Designing a minibinder against a bacterial RelE/ParE family toxin

The target is a bacterial RelE/ParE family toxin of a type II toxin-antitoxin system, or possibly one domain of it.

Target sequence: MPLSAQRVFKTKWFNKAAQAAGISDAEPHKVARQLMQGLGDDLGGNVWKKRLDQNRKRGIVLNKAGRCWFFVFLFAKSDRDNIDAPELAAFRKLASDFGRCARADLDRLVELKARVEVCHD

Starting binder sequence: LDFMQEVYDKMQKFFDDLIEEMKKEGASEESIEKIKRKKKEFNKGFLIAFIKIQREVEKEVEKELKKLGLN

All structures and binding effects described here are computed predictions, not laboratory measurements.

If we put leucine in place of the binder's Arg55, do we lose affinity? Yes, predicted affinity falls sharply. Arg55, on the second helix, rests against the target's Lys93 and Leu94 and forms a salt bridge with its Asp97. Leucine cannot pair with that acid, which may be why the variant has no reliably modelled position on the target. The starting design remains the reference, the best design so far, on which each trial builds and against which it is judged.

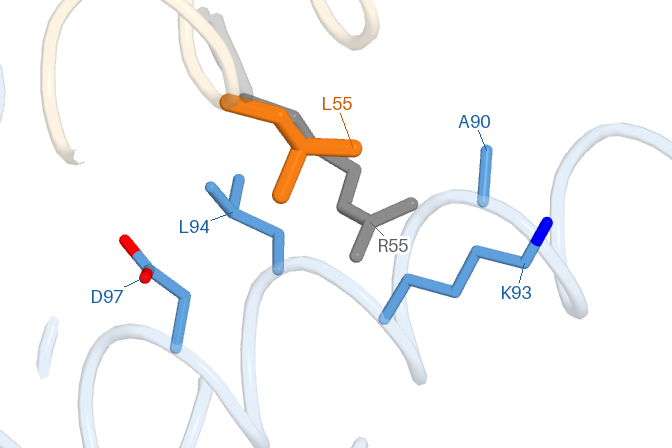
Leucine (orange) in place of the binder's Arg55 (gray), with target residues Ala90, Lys93, Leu94 and Asp97 in blue. Here and below, any dashes link polar atoms that lie close in one sampled model; a bond that most other predictions lack is treated as absent in the text.

Is binding to the target preserved with methionine in place of the binder's Lys39? No, predicted binding is greatly reduced. This second-helix lysine touches the target's Asp79 and pairs with its charge. Methionine has similar reach but is neutral. The missing charge is a possible cause, though the variant's placement is too uncertain to tell.

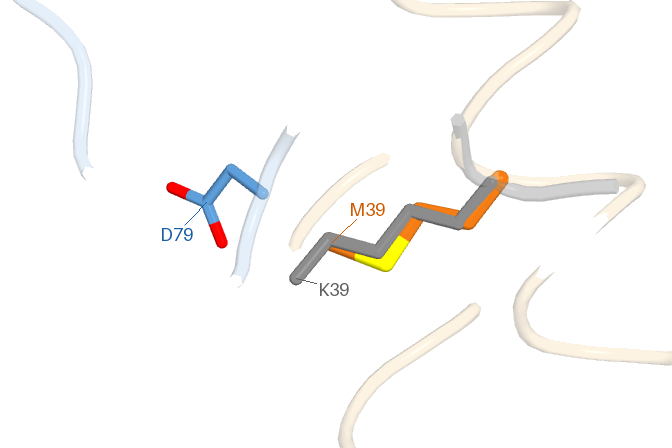
Methionine in place of Lys39, overlaid on the earlier design's pose beside target Asp79.

Would valine in place of the binder's Leu47 disrupt binding? Yes, binding is predicted to weaken. From the second helix, Leu47 nestles among the target's Trp13, Phe73, Glu87 and Phe91. The shorter valine may fill this largely aromatic site less well, but no dependable model of the complex confirms it.

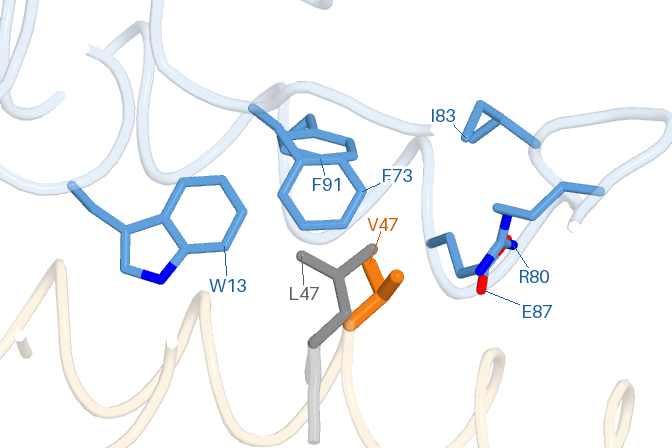
Valine in place of Leu47, among target residues including Trp13, Phe73, Glu87 and Phe91.

If we put arginine in place of the binder's Leu65, do we lose affinity? No, we gain predicted affinity, and this variant becomes the reference. Leu65, late in the second helix, lies against the target's Asp105 and Arg108. Arginine gives up the Arg108 contact but forms a salt bridge with Asp105, a plausible source of the gain. Elsewhere, the binder's Phe50 reaches target Thr11, while its Lys39, Lys40 and Asn43 lose polar links to target Asp79 and Asp81. The Lys39 salt bridge therefore seems dispensable in this setting.

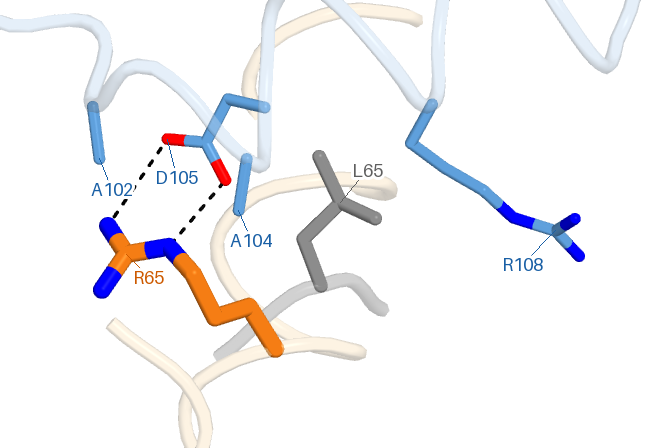
Arginine in place of Leu65, near target Asp105 and Arg108.

Is binding preserved when the binder has proline in place of Gln5, asparagine in place of Gln12 and threonine in place of Leu47? It is predicted to be preserved and improved, so all three edits join the reference. On the first helix, Pro5 keeps glutamine's contacts with target Trp13 and Lys16, and position 12 has no lasting partner before or after. Thr47 loses target Phe73 but still touches Trp13, Glu87 and Phe91, and adds a hydrogen bond to Glu87. Its hydroxyl may suit this partly polar site better than valine's methyl did, although the gain cannot be assigned to one edit.

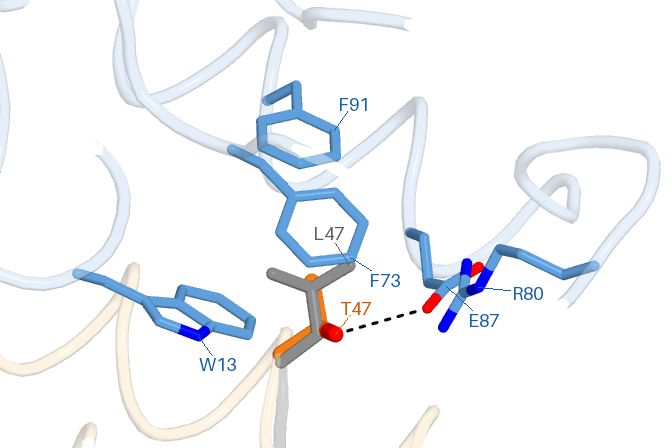
Threonine in place of Leu47, with target Trp13, Phe73, Arg80, Glu87 and Phe91.

Would arginine in place of the binder's Asn43, methionine in place of Arg55 and phenylalanine in place of Lys59 disrupt binding? Yes, modelled binding is severely disrupted. Asn43 only grazes target Arg80, whereas arginine sets a like charge beside it. Met55 keeps the packing but loses the salt bridge to target Asp97, and Phe59 finds no steady partner where lysine brushed that acid. Repulsion and the lost bridge may both contribute.

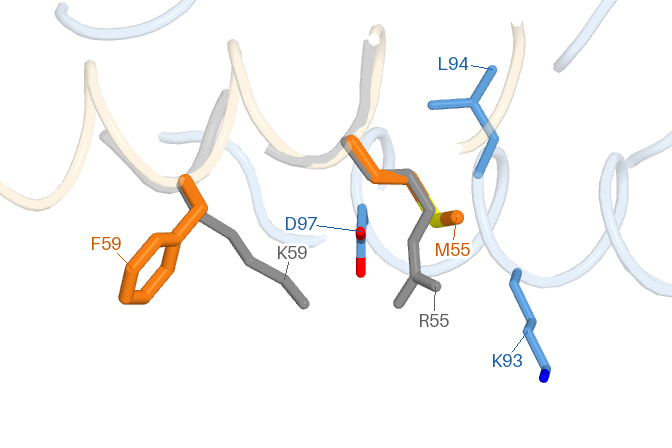
Methionine in place of Arg55 and phenylalanine in place of Lys59, with target Lys93, Leu94 and Asp97.

If we put leucine in place of the binder's Lys44, isoleucine in place of Phe46 and tyrosine in place of Phe50, do we lose affinity? Yes, computed affinity drops steeply. In the reference, Lys44 forms a salt bridge with target Asp84, and both phenylalanines lean on target Trp13. The edits remove a charge and alter that aromatic cluster together, and without a trustworthy structure their effects cannot be traced.

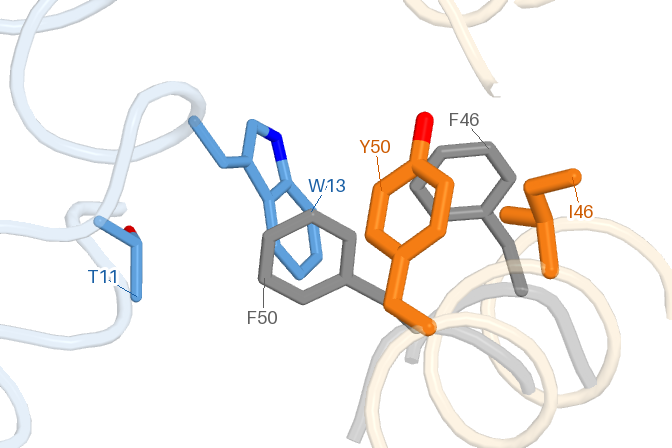
Tyrosine in place of Phe50 and isoleucine in place of Phe46, overlaid on the earlier design's pose near target Thr11 and Trp13.

Is binding preserved with glutamine in place of the binder's Arg55? No, it is predicted to be reduced. Glutamine still lies along the target's Lys93 and Leu94, but offers Asp97 a hydrogen bond instead of a salt bridge. A neutral donor appears to be only a partial substitute for the charge.

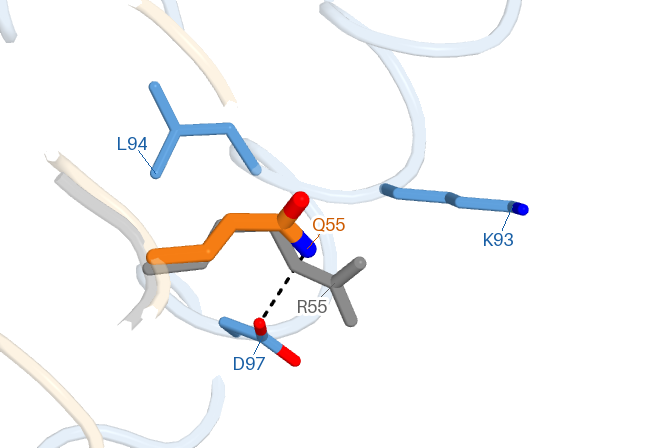
Glutamine in place of Arg55, with target Lys93, Leu94 and Asp97.

Would serine in place of the binder's Asn43 disrupt binding? Yes, and the predicted loss is large. Either residue at this second-helix position only skims the target's Arg80 and Glu87, so local contacts do not explain the result. The binder does shift, losing the salt bridge from its Asp9 to target Lys16 and the contact of its Thr47 with target Trp13.

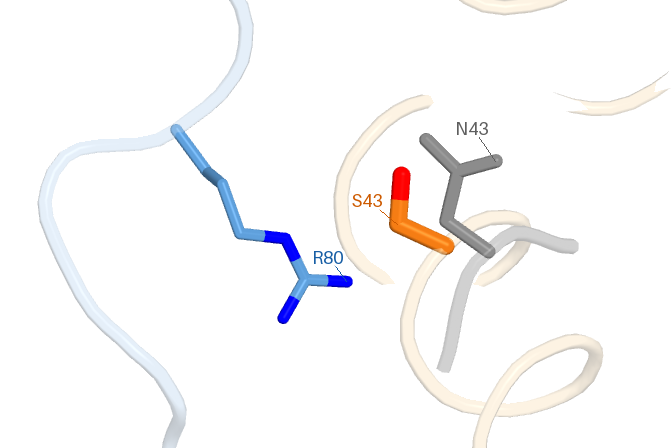
Serine in place of Asn43, beside target Arg80.

If we put glutamine in place of the binder's Pro5, glycine in place of Thr47 and methionine in place of Ile48, do we lose affinity? Yes, expected affinity falls a long way, and no convincing bound arrangement emerges. The edits affect Pro5's contacts with target Trp13 and Lys16 and Ile48's with target Pro86 and Glu87. Glycine also removes Thr47's side chain and tends to loosen helices, making it a reasonable but unproven suspect.

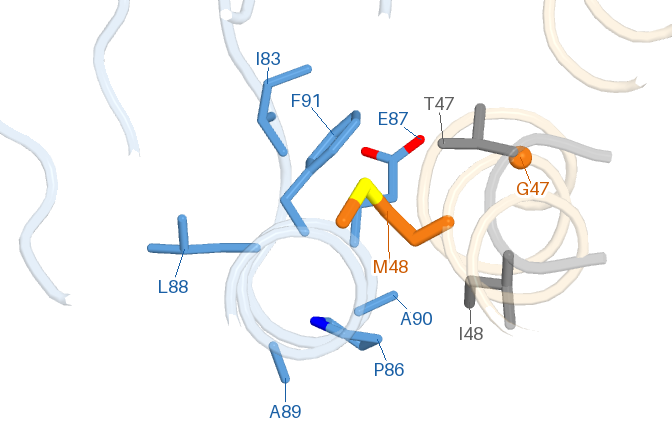
Glycine in place of Thr47 and methionine in place of Ile48, overlaid on the earlier design's pose near target Pro86, Glu87 and Phe91.

Is binding preserved with leucine back in place of the binder's Arg65? It is preserved and improved in the prediction, and this variant becomes the reference. Leucine trades the salt bridge for packing against target Asp105 and Arg108. The binder shifts, bringing its Pro5, Tyr8 and Asn12 against target Ala17, Phe73 and Asp79 respectively, while losing some contacts, including its Asp9 salt bridge. Since the opposite edit helped earlier, the preference at position 65 probably depends on the rest of the binder and how it sits.

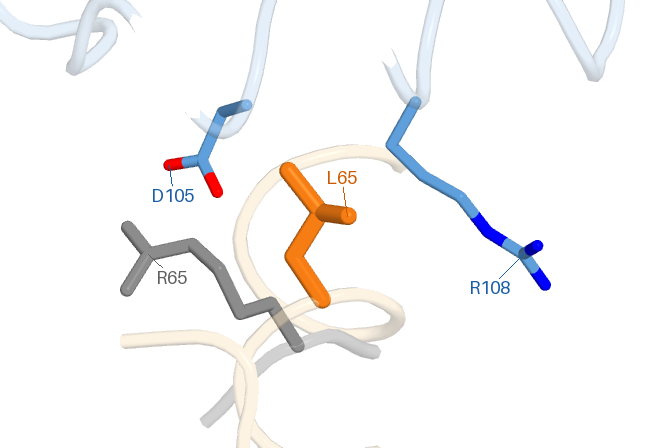
Leucine in place of Arg65, with the old binder overlaid on the new pose beside target Asp105 and Arg108.

Would asparagine in place of the binder's Arg55 disrupt binding? Yes, predicted binding suffers badly. Arginine's packing and salt bridge give way to glancing contact with target Leu94 and Asp97. Asparagine seems too short to make even the hydrogen bond that glutamine managed.

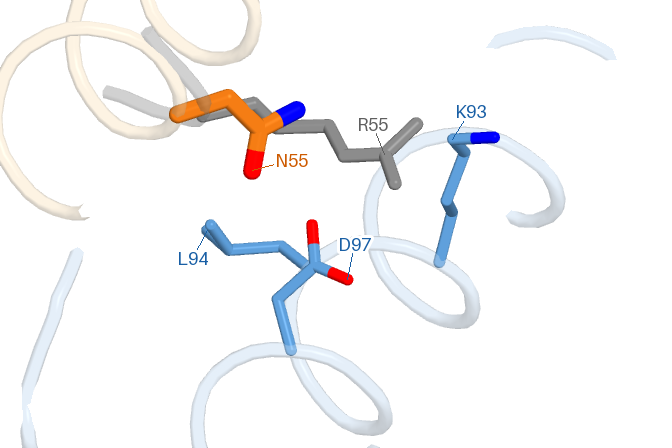
Asparagine in place of Arg55, with target Lys93, Leu94 and Asp97.

If we put glutamine in place of the binder's Glu58, do we lose affinity? No, predicted affinity is about the same, and the reference keeps Glu58. Both side chains reach from the second helix to target Phe98, and the salt bridge with target Arg115 becomes a hydrogen bond. Shape and hydrogen bonding may matter more here than charge.

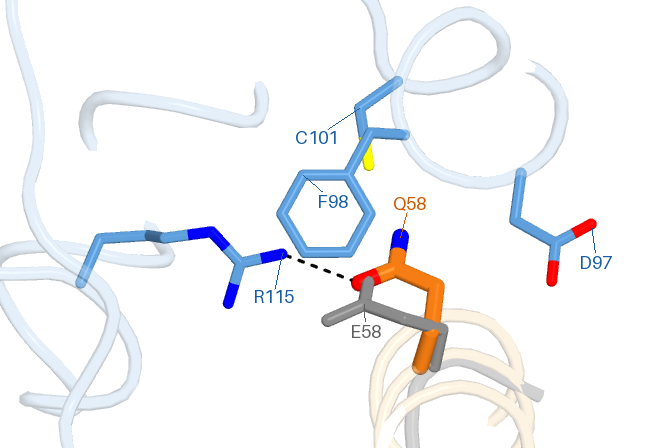
Glutamine in place of Glu58, near target Phe98 and Arg115.

Is binding preserved with glycine in place of the binder's Lys44? No, modelled binding is reduced. Lysine lies against the target's acidic Asp84 and Glu87, forming a salt bridge with the former, while glycine hardly reaches the target. Losing those contacts probably matters, as may the added flexibility in the second helix.

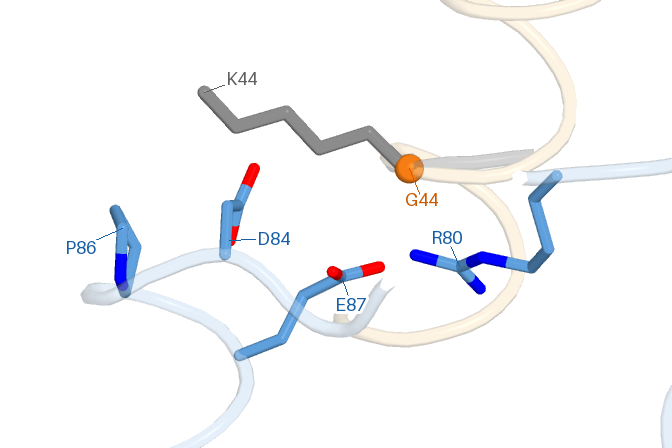
Glycine in place of Lys44, with target Arg80, Asp84, Pro86 and Glu87.

Would glutamate in place of the binder's Arg55 disrupt binding? Yes, binding is predicted to be much weaker. Arginine sits near the like charge of target Lys93, and glutamate turns that into a salt bridge. However, it now faces the negative Asp97 and loses the packing on Leu94, suggesting that those two target residues are the more valuable partners.

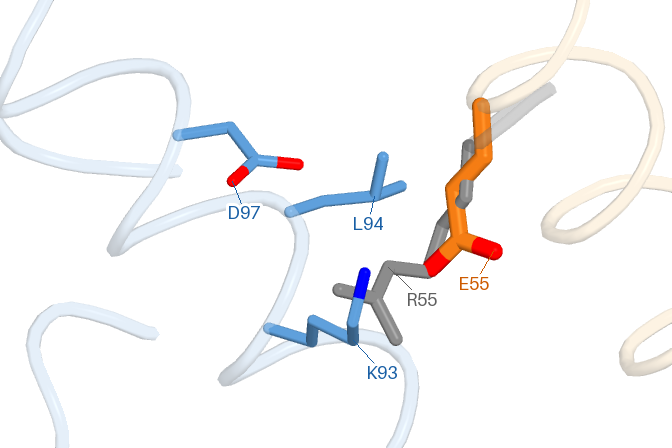
Glutamate in place of Arg55, with target Lys93, Leu94 and Asp97.

If we put valine in place of the binder's Ile51, glutamate in place of Gln54 and leucine in place of Arg55, do we lose affinity? Yes, computed affinity falls. Val51 keeps target Ala90 and Phe91 and adds Leu94, while Glu54 keeps target Leu94 and adds Thr11. Leu55 touches target Asp97 without a salt bridge, and the binder's Glu58 leaves target Phe98. The new packing apparently fails to offset the losses, though no single edit can be blamed.

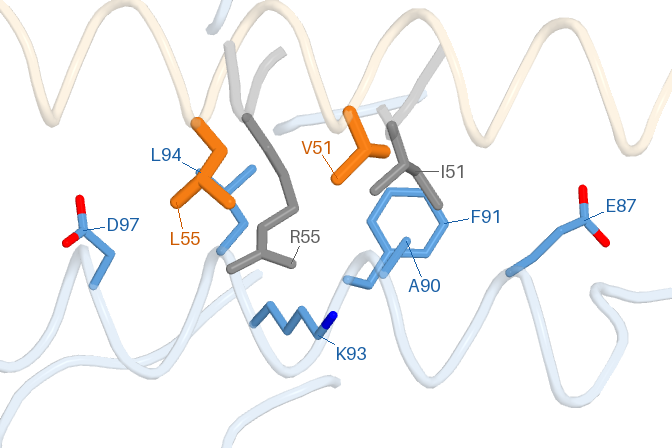
Valine in place of Ile51 and leucine in place of Arg55, near target Ala90, Phe91, Leu94 and Asp97.

Is binding preserved with phenylalanine in place of the binder's Pro5? No, it is strongly reduced in the prediction. The ring keeps proline's contacts with target Trp13, Lys16 and Ala17 and reaches Ala20 too. Meanwhile, target Phe73 loses the binder's Tyr8 and gains its Thr47. The added bulk may unsettle nearby packing, but the contacts do not account for so large a loss.

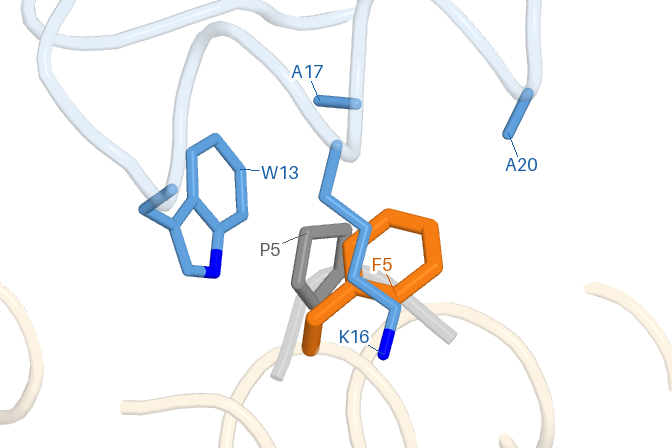
Phenylalanine in place of Pro5, with target Trp13, Lys16, Ala17 and Ala20.

Would valine in place of the binder's Gln54 disrupt binding? Yes, binding is expected to weaken. Both residues touch target Leu94, but farther along the second helix, Val61 parts from target Leu109 and Glu62 loses its salt bridge with target Arg100. Valine branches close to the backbone and suits helices less well, so it may disturb how this stretch sits.

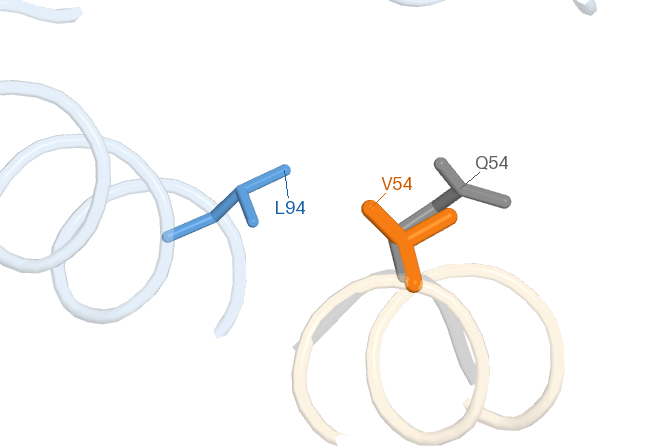
Valine in place of Gln54, beside target Leu94.

If we put arginine in place of the binder's Lys44, tryptophan in place of Ile48 and asparagine in place of Glu58, do we lose affinity? Yes, predicted affinity declines. Arg44 retains the salt bridge to target Asp84, and Trp48 meets target Pro86 and Ala90 where isoleucine met Glu87. Asn58 stays on target Phe98, with a hydrogen bond replacing the salt bridge to Arg115. Since glutamine tolerated that loss of charge, altered side-chain sizes are a likelier cause, but the edits cannot be separated.

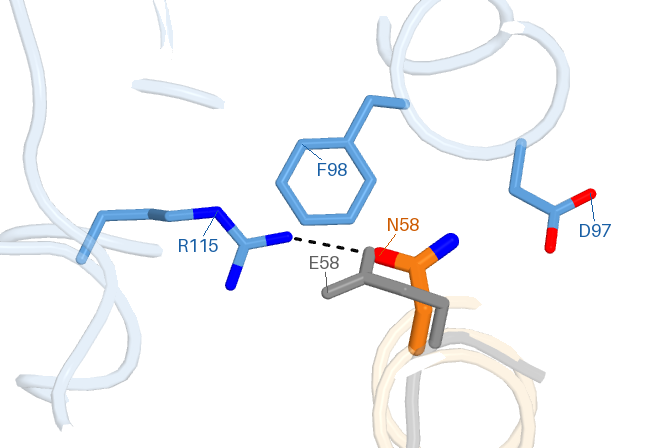
Asparagine in place of Glu58, with target Asp97, Phe98 and Arg115.

The best design overall is the reference in which Leu65 is restored, and it is predicted to bind far better than the starting binder. It carries proline in place of Gln5, asparagine in place of Gln12 and threonine in place of Leu47.

Final binder sequence: LDFMPEVYDKMNKFFDDLIEEMKKEGASEESIEKIKRKKKEFNKGFTIAFIKIQREVEKEVEKELKKLGLN

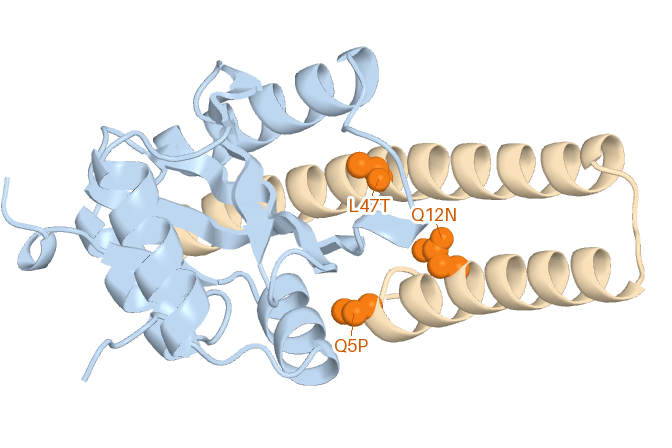
The whole final complex, with the target in pale blue, the binder in pale orange and the side chains that differ from the start as orange spheres.

The predictions favor a binder whose second helix carries most of the interface, combining hydrophobic packing with well-placed charges. In the best design, the binder's Phe46 and Phe50 cover target Trp13 and Phe73, its Ile51 meets target Ala90 and Phe91, and its first-helix Tyr8 meets target Phe73 and Phe75. The binder's Pro5, Asn12 and Thr47 are favored as a set, with the small, polar threonine hydrogen bonding to target Arg80 and Glu87.

The clearest preference is for a long, positive side chain at binder position 55, where arginine lies across target Leu94 and pairs with Asp97. The predictions also favor binder lysines at 39 and 44, facing target Asp79 and Asp84, along with asparagine at 43 and glutamine at 54. Binder position 58 accepts glutamate or glutamine, and position 65 prefers leucine to arginine in the final setting. Edits to avoid in the binder are removing the positive charge at 39, 44 or 55, shortening Asn43 to serine, putting valine at 47 or 54, and placing a bulky aromatic ring at 5.